# Nanobody swaps against a Rhodanobacteraceae integrase

Target, a Rhodanobacteraceae integrase (possibly a single domain): MTLRKPHSGKYLRPASEIALQSEQRLHKSLVRIGNDAAHYLRCFRTAHGRQLALNRVNAGIYVWTEAVWEHAPNRFQTMRKKRYTEHQPRIATLEANAARLYKGNPADYWCFPTLGDLDAFTDWYKAL

Starting nanobody, numbered sequentially like the target: EVQLVESGGGLVQPGGSLRLSCVGSGRFSGVYDVGWYRQAPGQEPEFLARIDNDGNTNYADSVKGRFTISRDLAKSTVYLQMDYLKPEDTAVYYCNAFDGPEEPDAWGQGTQVTVSS

In silico complex, binder last:
């Protein structure tokens, strides 16, 4: 017996509850950008034009941002997962939806333990 | 490349328990997450649970409270503890390694779970 791929428009990996809750919070705080039908990401920008993308299908709160790692307050140090140089590949969905986070630009990848951490980070990030 | 082998399936009475194992090799420790899916004949595959390298877990509503996913990093193994099993849990159970939307998922061969009187 072999697995069958779902029909077009259906995805085997559902969005996680924590990702949906995170998305709701970001909708209240940031400007939604990109394709609303994209399954794996929801993308946003700050009033100052900085971009942020939320992974929807991960078990935790995983977020892409512009390269701000060296400026981030100490409370977020343990939440930093990876810094991408402008040459490092990353998911192609970013190109169409949050181009400032895509290859050609440096970007940072974060995992926030709680929704409160996400809120605090977002408040800081949008002031930049 | 990631390779996965499931084990622990079998025949169990309603109300019983089973523990499935998924042993990984290759770049198993580097993937985004490992999860469990199941498929009954004639049905679409169903997501059950996932666990990532940071220890975050996520469950489908249909199994929340009855199934528990866990990981032993030293053994490169992910487990699915299934309690209070029901006849509708009868399916082939598959382990999955996900390394992003642009990489092919890795799948195990599947292990049959049958819940019957």
């Amino acid at each position: 017996m072999t697995l069958r791929k779902p029909h077009s428009g259906k995805y085997l990996r559902p969005a996680s509850e924590i990702a949906l809750q995170s998305e709701q919070r970001l909708h209240k705080s940031l400007v939604r950008i990109g394709n609303d039908a994209a399954h794996y990401l929801r993308c946003f920008r700050t009033a100052h034009g900085r971009q942020l993308a939320l992974n929807r299908v991960n078990a935790g709160i995983y977020v892409w941002t512009e390269a701000v790692w060296e400026h981030a307050p100490n409370r977020f140090q343990t939440m930093r997962k990876k810094r991408y140089t402008e040459h490092q590949p990353r998911i192609a969905t970013l190109e169409a939806n949050a181009a400032r986070l895509y290859k050609g630009n440096p970007a940072d990848y974060w995992c926030f333990p709680t929704l409160g951490d996400l809120d605090a980070f977002t408040d800081w990030y949008k002031a930049l | 490349e990631v390779q996965l082998v499931e084990s622990g399936g079998g025949l169990v009475q309603p109300g019983g328990s089973l523990r499935l194992s998924c042993v990984g090799s290759g770049r198993f420790s580097g993937v985004y997450d490992v999860g469990w899916y199941r498929q009954a004949p004639g049905q679409e595959p169903e997501f059950l649970a996932r666990i990532d390298n940071d220890g975050n877990t996520n469950y489908a509503d249909s199994v929340k409270g009855r199934f528990t996913i866990s990981r032993d990093l030293a053994k490169s193994t992910v487990y699915l503890q299934m309690d209070y099993l029901k006849p509708e849990d009868t399916a082939v159970y598959y382990c999955n390694a996900f390394d992003g939307p642009e990489e092919p998922d890795a799948w195990g061969q599947g292990t049959q779970v049958t819940v019957s009187s």

Every structure and outcome here is computed, and none has been measured.

## Step 1

How does N58Q/F98I, in CDR2 and CDR3, compare with the starting design?

Result: It underperforms badly in silico. Phe98 lies against target Arg13, Tyr40 and Val57, while the smaller isoleucine reaches only Arg13. Binder Gln58 gives up target Ala59 for the Glu17 backbone. The pose shifts, and framework Lys64 loses its salt bridge to target Glu17.

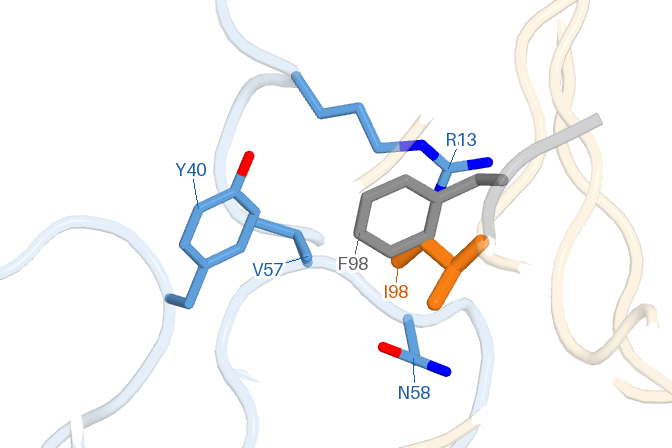
F98I near target Arg13, Tyr40 and Val57, with the old side chain gray, the new one orange and the target blue. In every panel, a dashed line is a polar contact in that particular model; the text goes by what most predictions agree on, which may be fewer bonds.

## Step 2

What does E102D/D105E do in CDR3?

Result: The pair is far inferior by the score, with no reliable placement on the target. Glu102 originally touches target Ile91 and hydrogen-bonds to the Ala92 backbone, while Asp105 has no lasting contact. These contacts do not explain so large a drop.

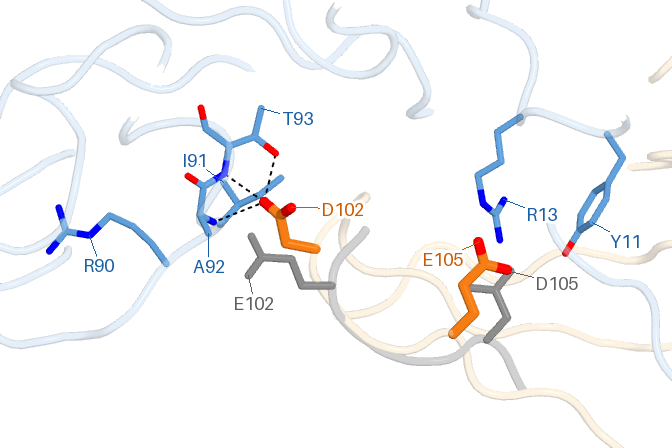
E102D/D105E near target Arg13, Ile91 and Ala92.

## Step 3

What comes of D54S/N56W in CDR2 with P101V in CDR3?

Result: This design underperforms in silico. Ser54 loses the aspartate's salt bridge to target Lys81, and both CDR2 swaps remove hydrogen bonds to target Tyr62. Trp56 and Val101 find new hydrophobic partners, but the pose moves and binder Asp33 parts from target Arg13. The added packing apparently cannot replace the polar links.

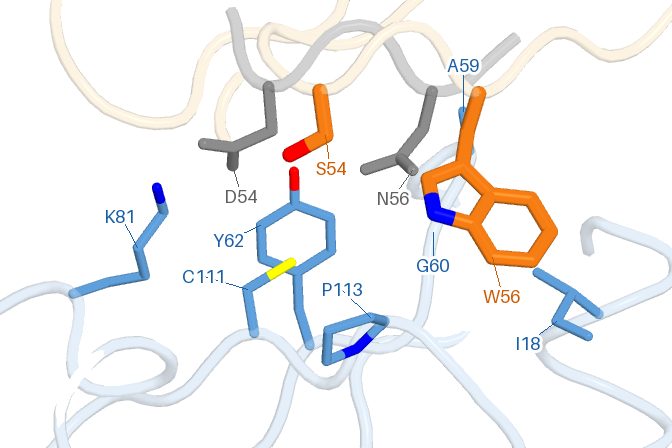
D54S/N56W near target Ile18, Tyr62 and Lys81.

## Step 4

How does D52L/N56F fare in CDR2?

Result: It is much inferior by the score, and its pose is uncertain. Asp52 and Asn56 both hydrogen-bond to target Tyr62. Leucine and phenylalanine side chains cannot, which may leave that tyrosine's hydroxyl without a partner.

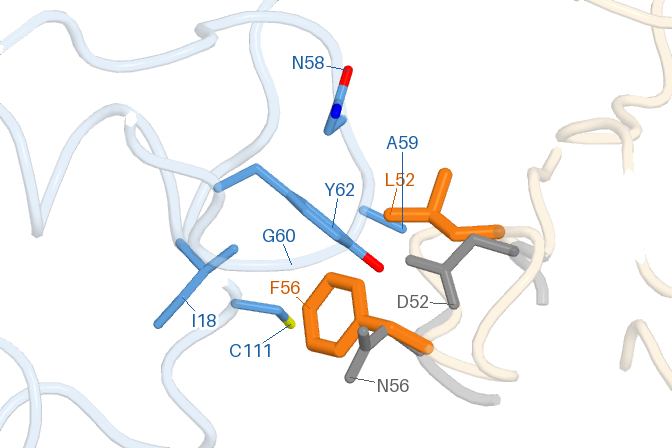
D52L/N56F overlaid on the earlier pose, near target Ala59, Gly60 and Tyr62.

## Step 5

What about R50L/N58T, also in CDR2?

Result: The variant underperforms heavily in silico and has no dependable pose. Although Arg50 sits near the like charge of target Arg13, it hydrogen-bonds to the backbone of target Pro14 and Val57, which leucine cannot do. Thr58 may also disturb packing on target Ser16 and Ala59.

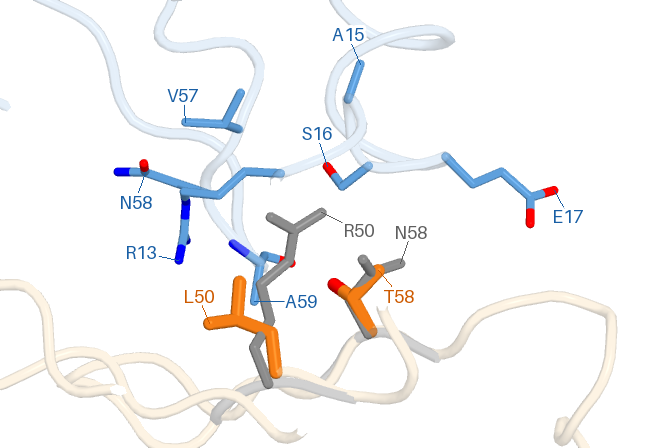
R50L/N58T overlaid on the earlier pose, near target Arg13, Ser16, Val57 and Ala59.

## Step 6

Where does R50G/N56Y leave CDR2?

Result: By the score, the design is far inferior. Gly50 retains none of the arginine's contacts. Tyr56 reaches target Cys111 but drops the hydrogen bond to Tyr62, and the shifted pose breaks the bridge from binder Asp33 to target Arg13. Removing a nearby positive charge does not seem to repay these losses.

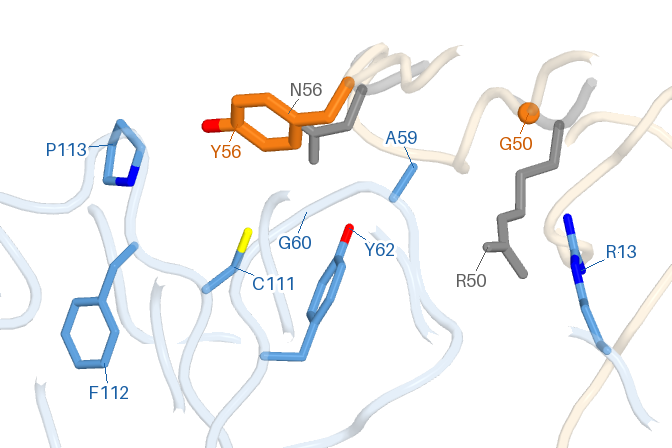
R50G/N56Y near target Arg13, Tyr62 and Cys111.

## Step 7

What follows from N58D in CDR2 with D99R/D105E in CDR3?

Result: The combination outperforms the start in silico, and all three swaps carry forward. Asp58 still rests on target Ser16 and Ala59 and adds a hydrogen bond to the Glu17 backbone, despite that residue's matching charge. The longer Glu105 forms a salt bridge with target Arg13, while binder position 99 stays free of steady contacts. Either new bond could contribute.

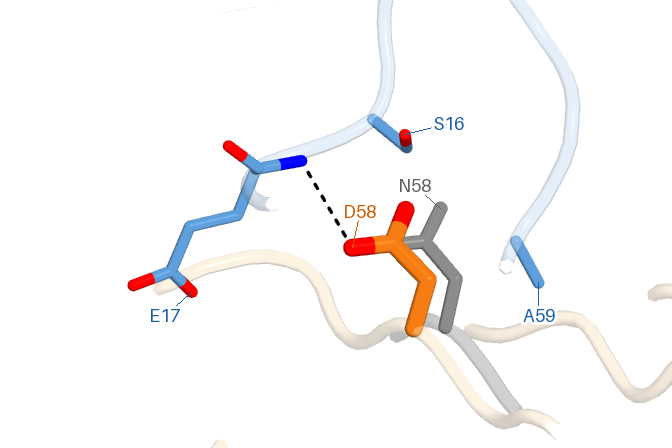
N58D near target Ser16, Glu17 and Ala59.

## Step 8

How does D54F/F98V/E105S, spanning CDR2 and CDR3, compare with step 7?

Result: It is inferior by the score. Phe54 leans on target Tyr62 and Lys81 without the former hydrogen bond and salt bridge. Val98 only grazes target Arg13, and Ser105 and Asn96 both lose their links to it. The arginine appears to need better cover than small side chains provide.

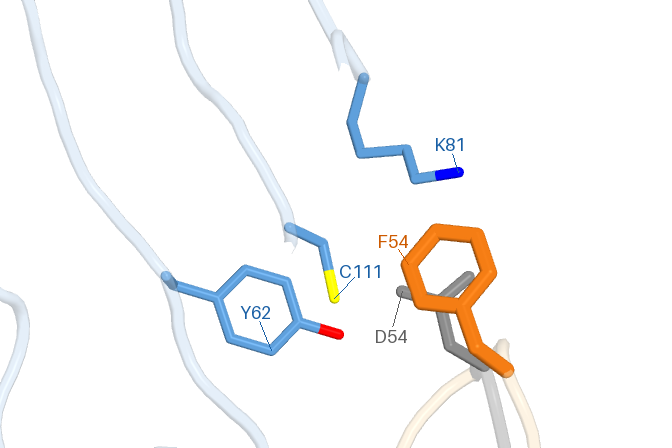
D54F near target Tyr62, Lys81 and Cys111.

## Step 9

What happens with R50W/D54S/D58S in CDR2?

Result: It underperforms sharply in silico, with no trustworthy pose. Tryptophan is unlikely to reproduce Arg50's bonds to the target backbone. The serines remove both the charge paired with target Lys81 and the aspartate beside target Glu17.

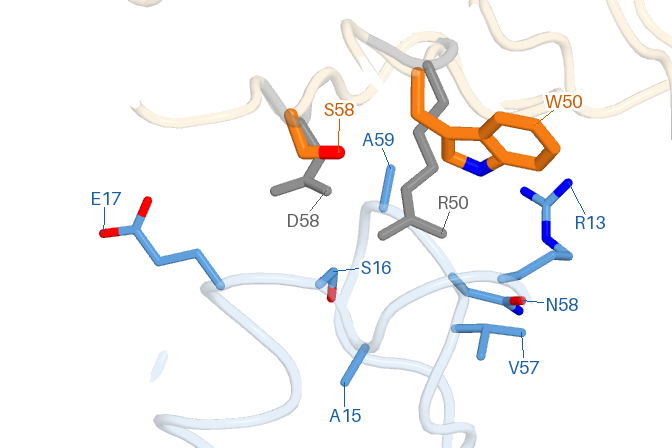
R50W/D54S/D58S overlaid on the earlier pose, near target Ser16, Glu17 and Val57.

## Step 10

What is the effect of D54E in CDR2 with E102D in CDR3?

Result: This pair is superior by the score and joins the best design so far. Glu54 trades the hydrogen bond to target Tyr62 for packing on Tyr62, Lys81 and Cys111, and keeps the Lys81 salt bridge. The shorter Asp102 still bonds to the target Ala92 backbone. Both swaps from step 2 are now present, so their effect seems to depend on the surrounding sequence.

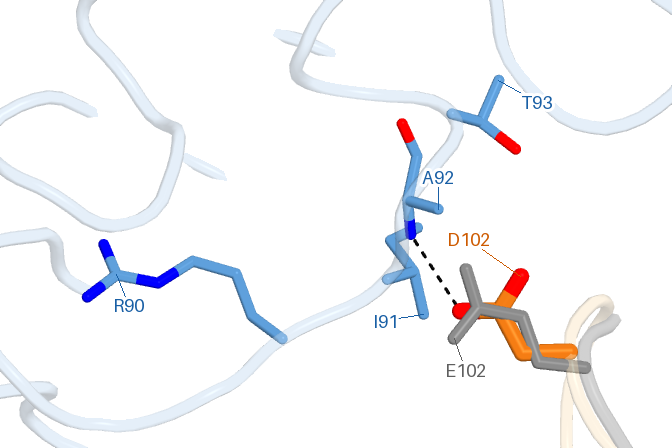
E102D near target Arg90, Ile91 and Ala92.

## Step 11

How does D52E/D102H, in CDR2 and CDR3, turn out?

Result: It is greatly inferior by the score, and its placement is unresolved. Asp52 hydrogen-bonds to target Tyr62 and the Gly60 backbone, a fit that an extra carbon may spoil. His102 also removes the acid next to target Ala92, so either swap could be responsible.

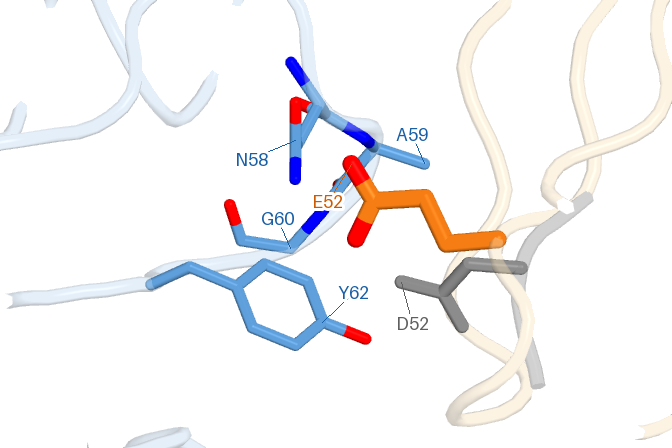
D52E overlaid on the earlier pose, near target Ala59, Gly60 and Tyr62.

## Step 12

What does Y32N/D33E do in CDR1?

Result: It outperforms the best design so far in silico, and both swaps are kept. Glu33 preserves the salt bridge to target Arg13, and now also lies against target Asn58 and Ala59, bonding to the latter's backbone. Asn32 gives up only glancing contacts. The glutamate's reach is a plausible cause, though it is not tested alone.

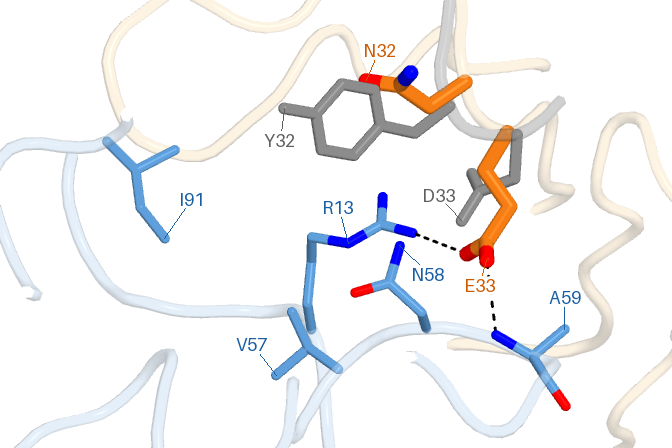
Y32N/D33E near target Arg13, Asn58 and Ala59.

## Step 13

How does D52E in CDR2 fare alongside P101M in CDR3?

Result: The design underperforms by a wide margin in silico, without a credible pose. Glu52 may again overshoot target Gly60 and Tyr62. Flexible methionine also replaces a rigid proline seated against target Tyr40 and Ile91.

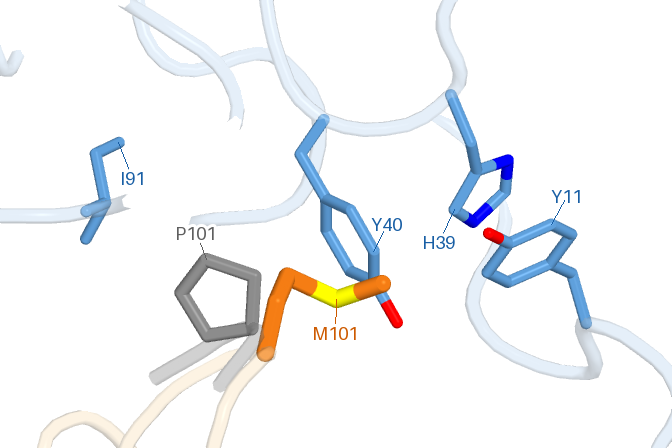
P101M overlaid on the earlier pose, near target Tyr40 and Ile91.

## Step 14

What comes of R50T/D52Q in CDR2 with D102T in CDR3?

Result: The score marks it as far inferior, and no convincing pose emerges. Threonine is probably too short for Arg50's backbone partners, target Pro14, Ala15 and Val57. The other swaps remove the acids beside target Tyr62 and Ala92.

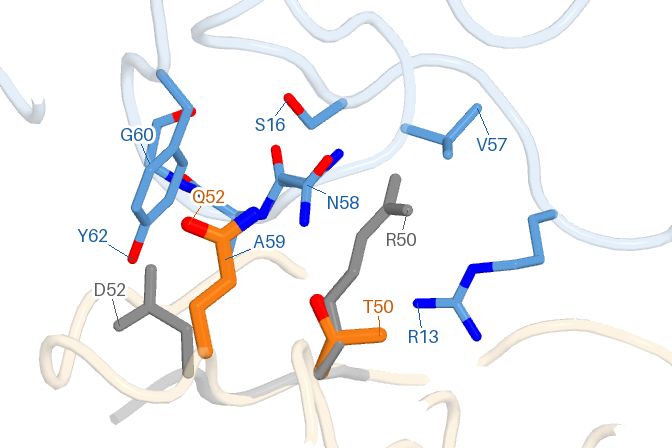
R50T/D52Q overlaid on the earlier pose, near target Val57, Gly60 and Tyr62.

## Step 15

What does N96G/P101A do in CDR3?

Result: In silico it underperforms severely, leaving the pose in doubt. Glycine cannot make Asn96's hydrogen bond to target Arg13, and alanine offers target Tyr40 and Ile91 less surface than proline. Both swaps may also loosen the loop.

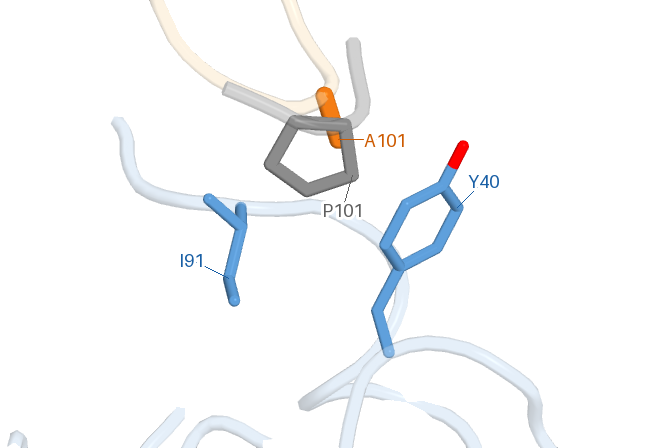
P101A overlaid on the earlier pose, near target Tyr40 and Ile91.

## What does this target want from a binder?

The best design comes from step 12 and carries Y32N/D33E/D54E/N58D/D99R/E102D/D105E. It is far superior to the start by the score, with a confidently predicted interface.

Final sequence: EVQLVESGGGLVQPGGSLRLSCVGSGRFSGVNEVGWYRQAPGQEPEFLARIDNEGNTDYADSVKGRFTISRDLAKSTVYLQMDYLKPEDTAVYYCNAFRGPDEPEAWGQGTQVTVSS

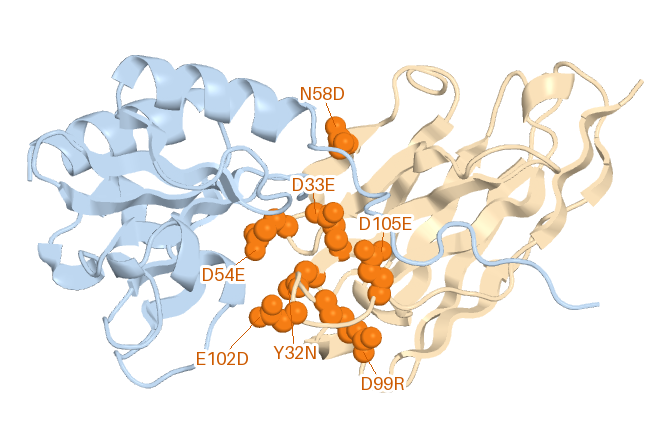
The final complex, with the target pale blue, the binder pale orange and the changed side chains as orange spheres.

The predictions favor surrounding target Arg13 with long acids at binder positions 33 and 105, a hydrogen-bonding Asn96 and an aromatic Phe98. In CDR2 they favor Arg50 reaching the target backbone, short Asp52 at target Gly60 and Tyr62, an acid at 54 for target Lys81, and compact polar residues at 56 and 58. Binder Pro101 covers target Tyr40 and Ile91, with Asp102 bonding to the Ala92 backbone. Framework Tyr37, Pro45, Phe47 and Trp107, never varied, supply hydrophobic packing along the target's N-terminal loop.

The predictions argue against replacing binder Arg50, Asp52 or Pro101, shrinking Phe98, removing the charge at 54, or putting an aromatic ring at 56. Every step combines swaps, so these preferences are inferred from combinations.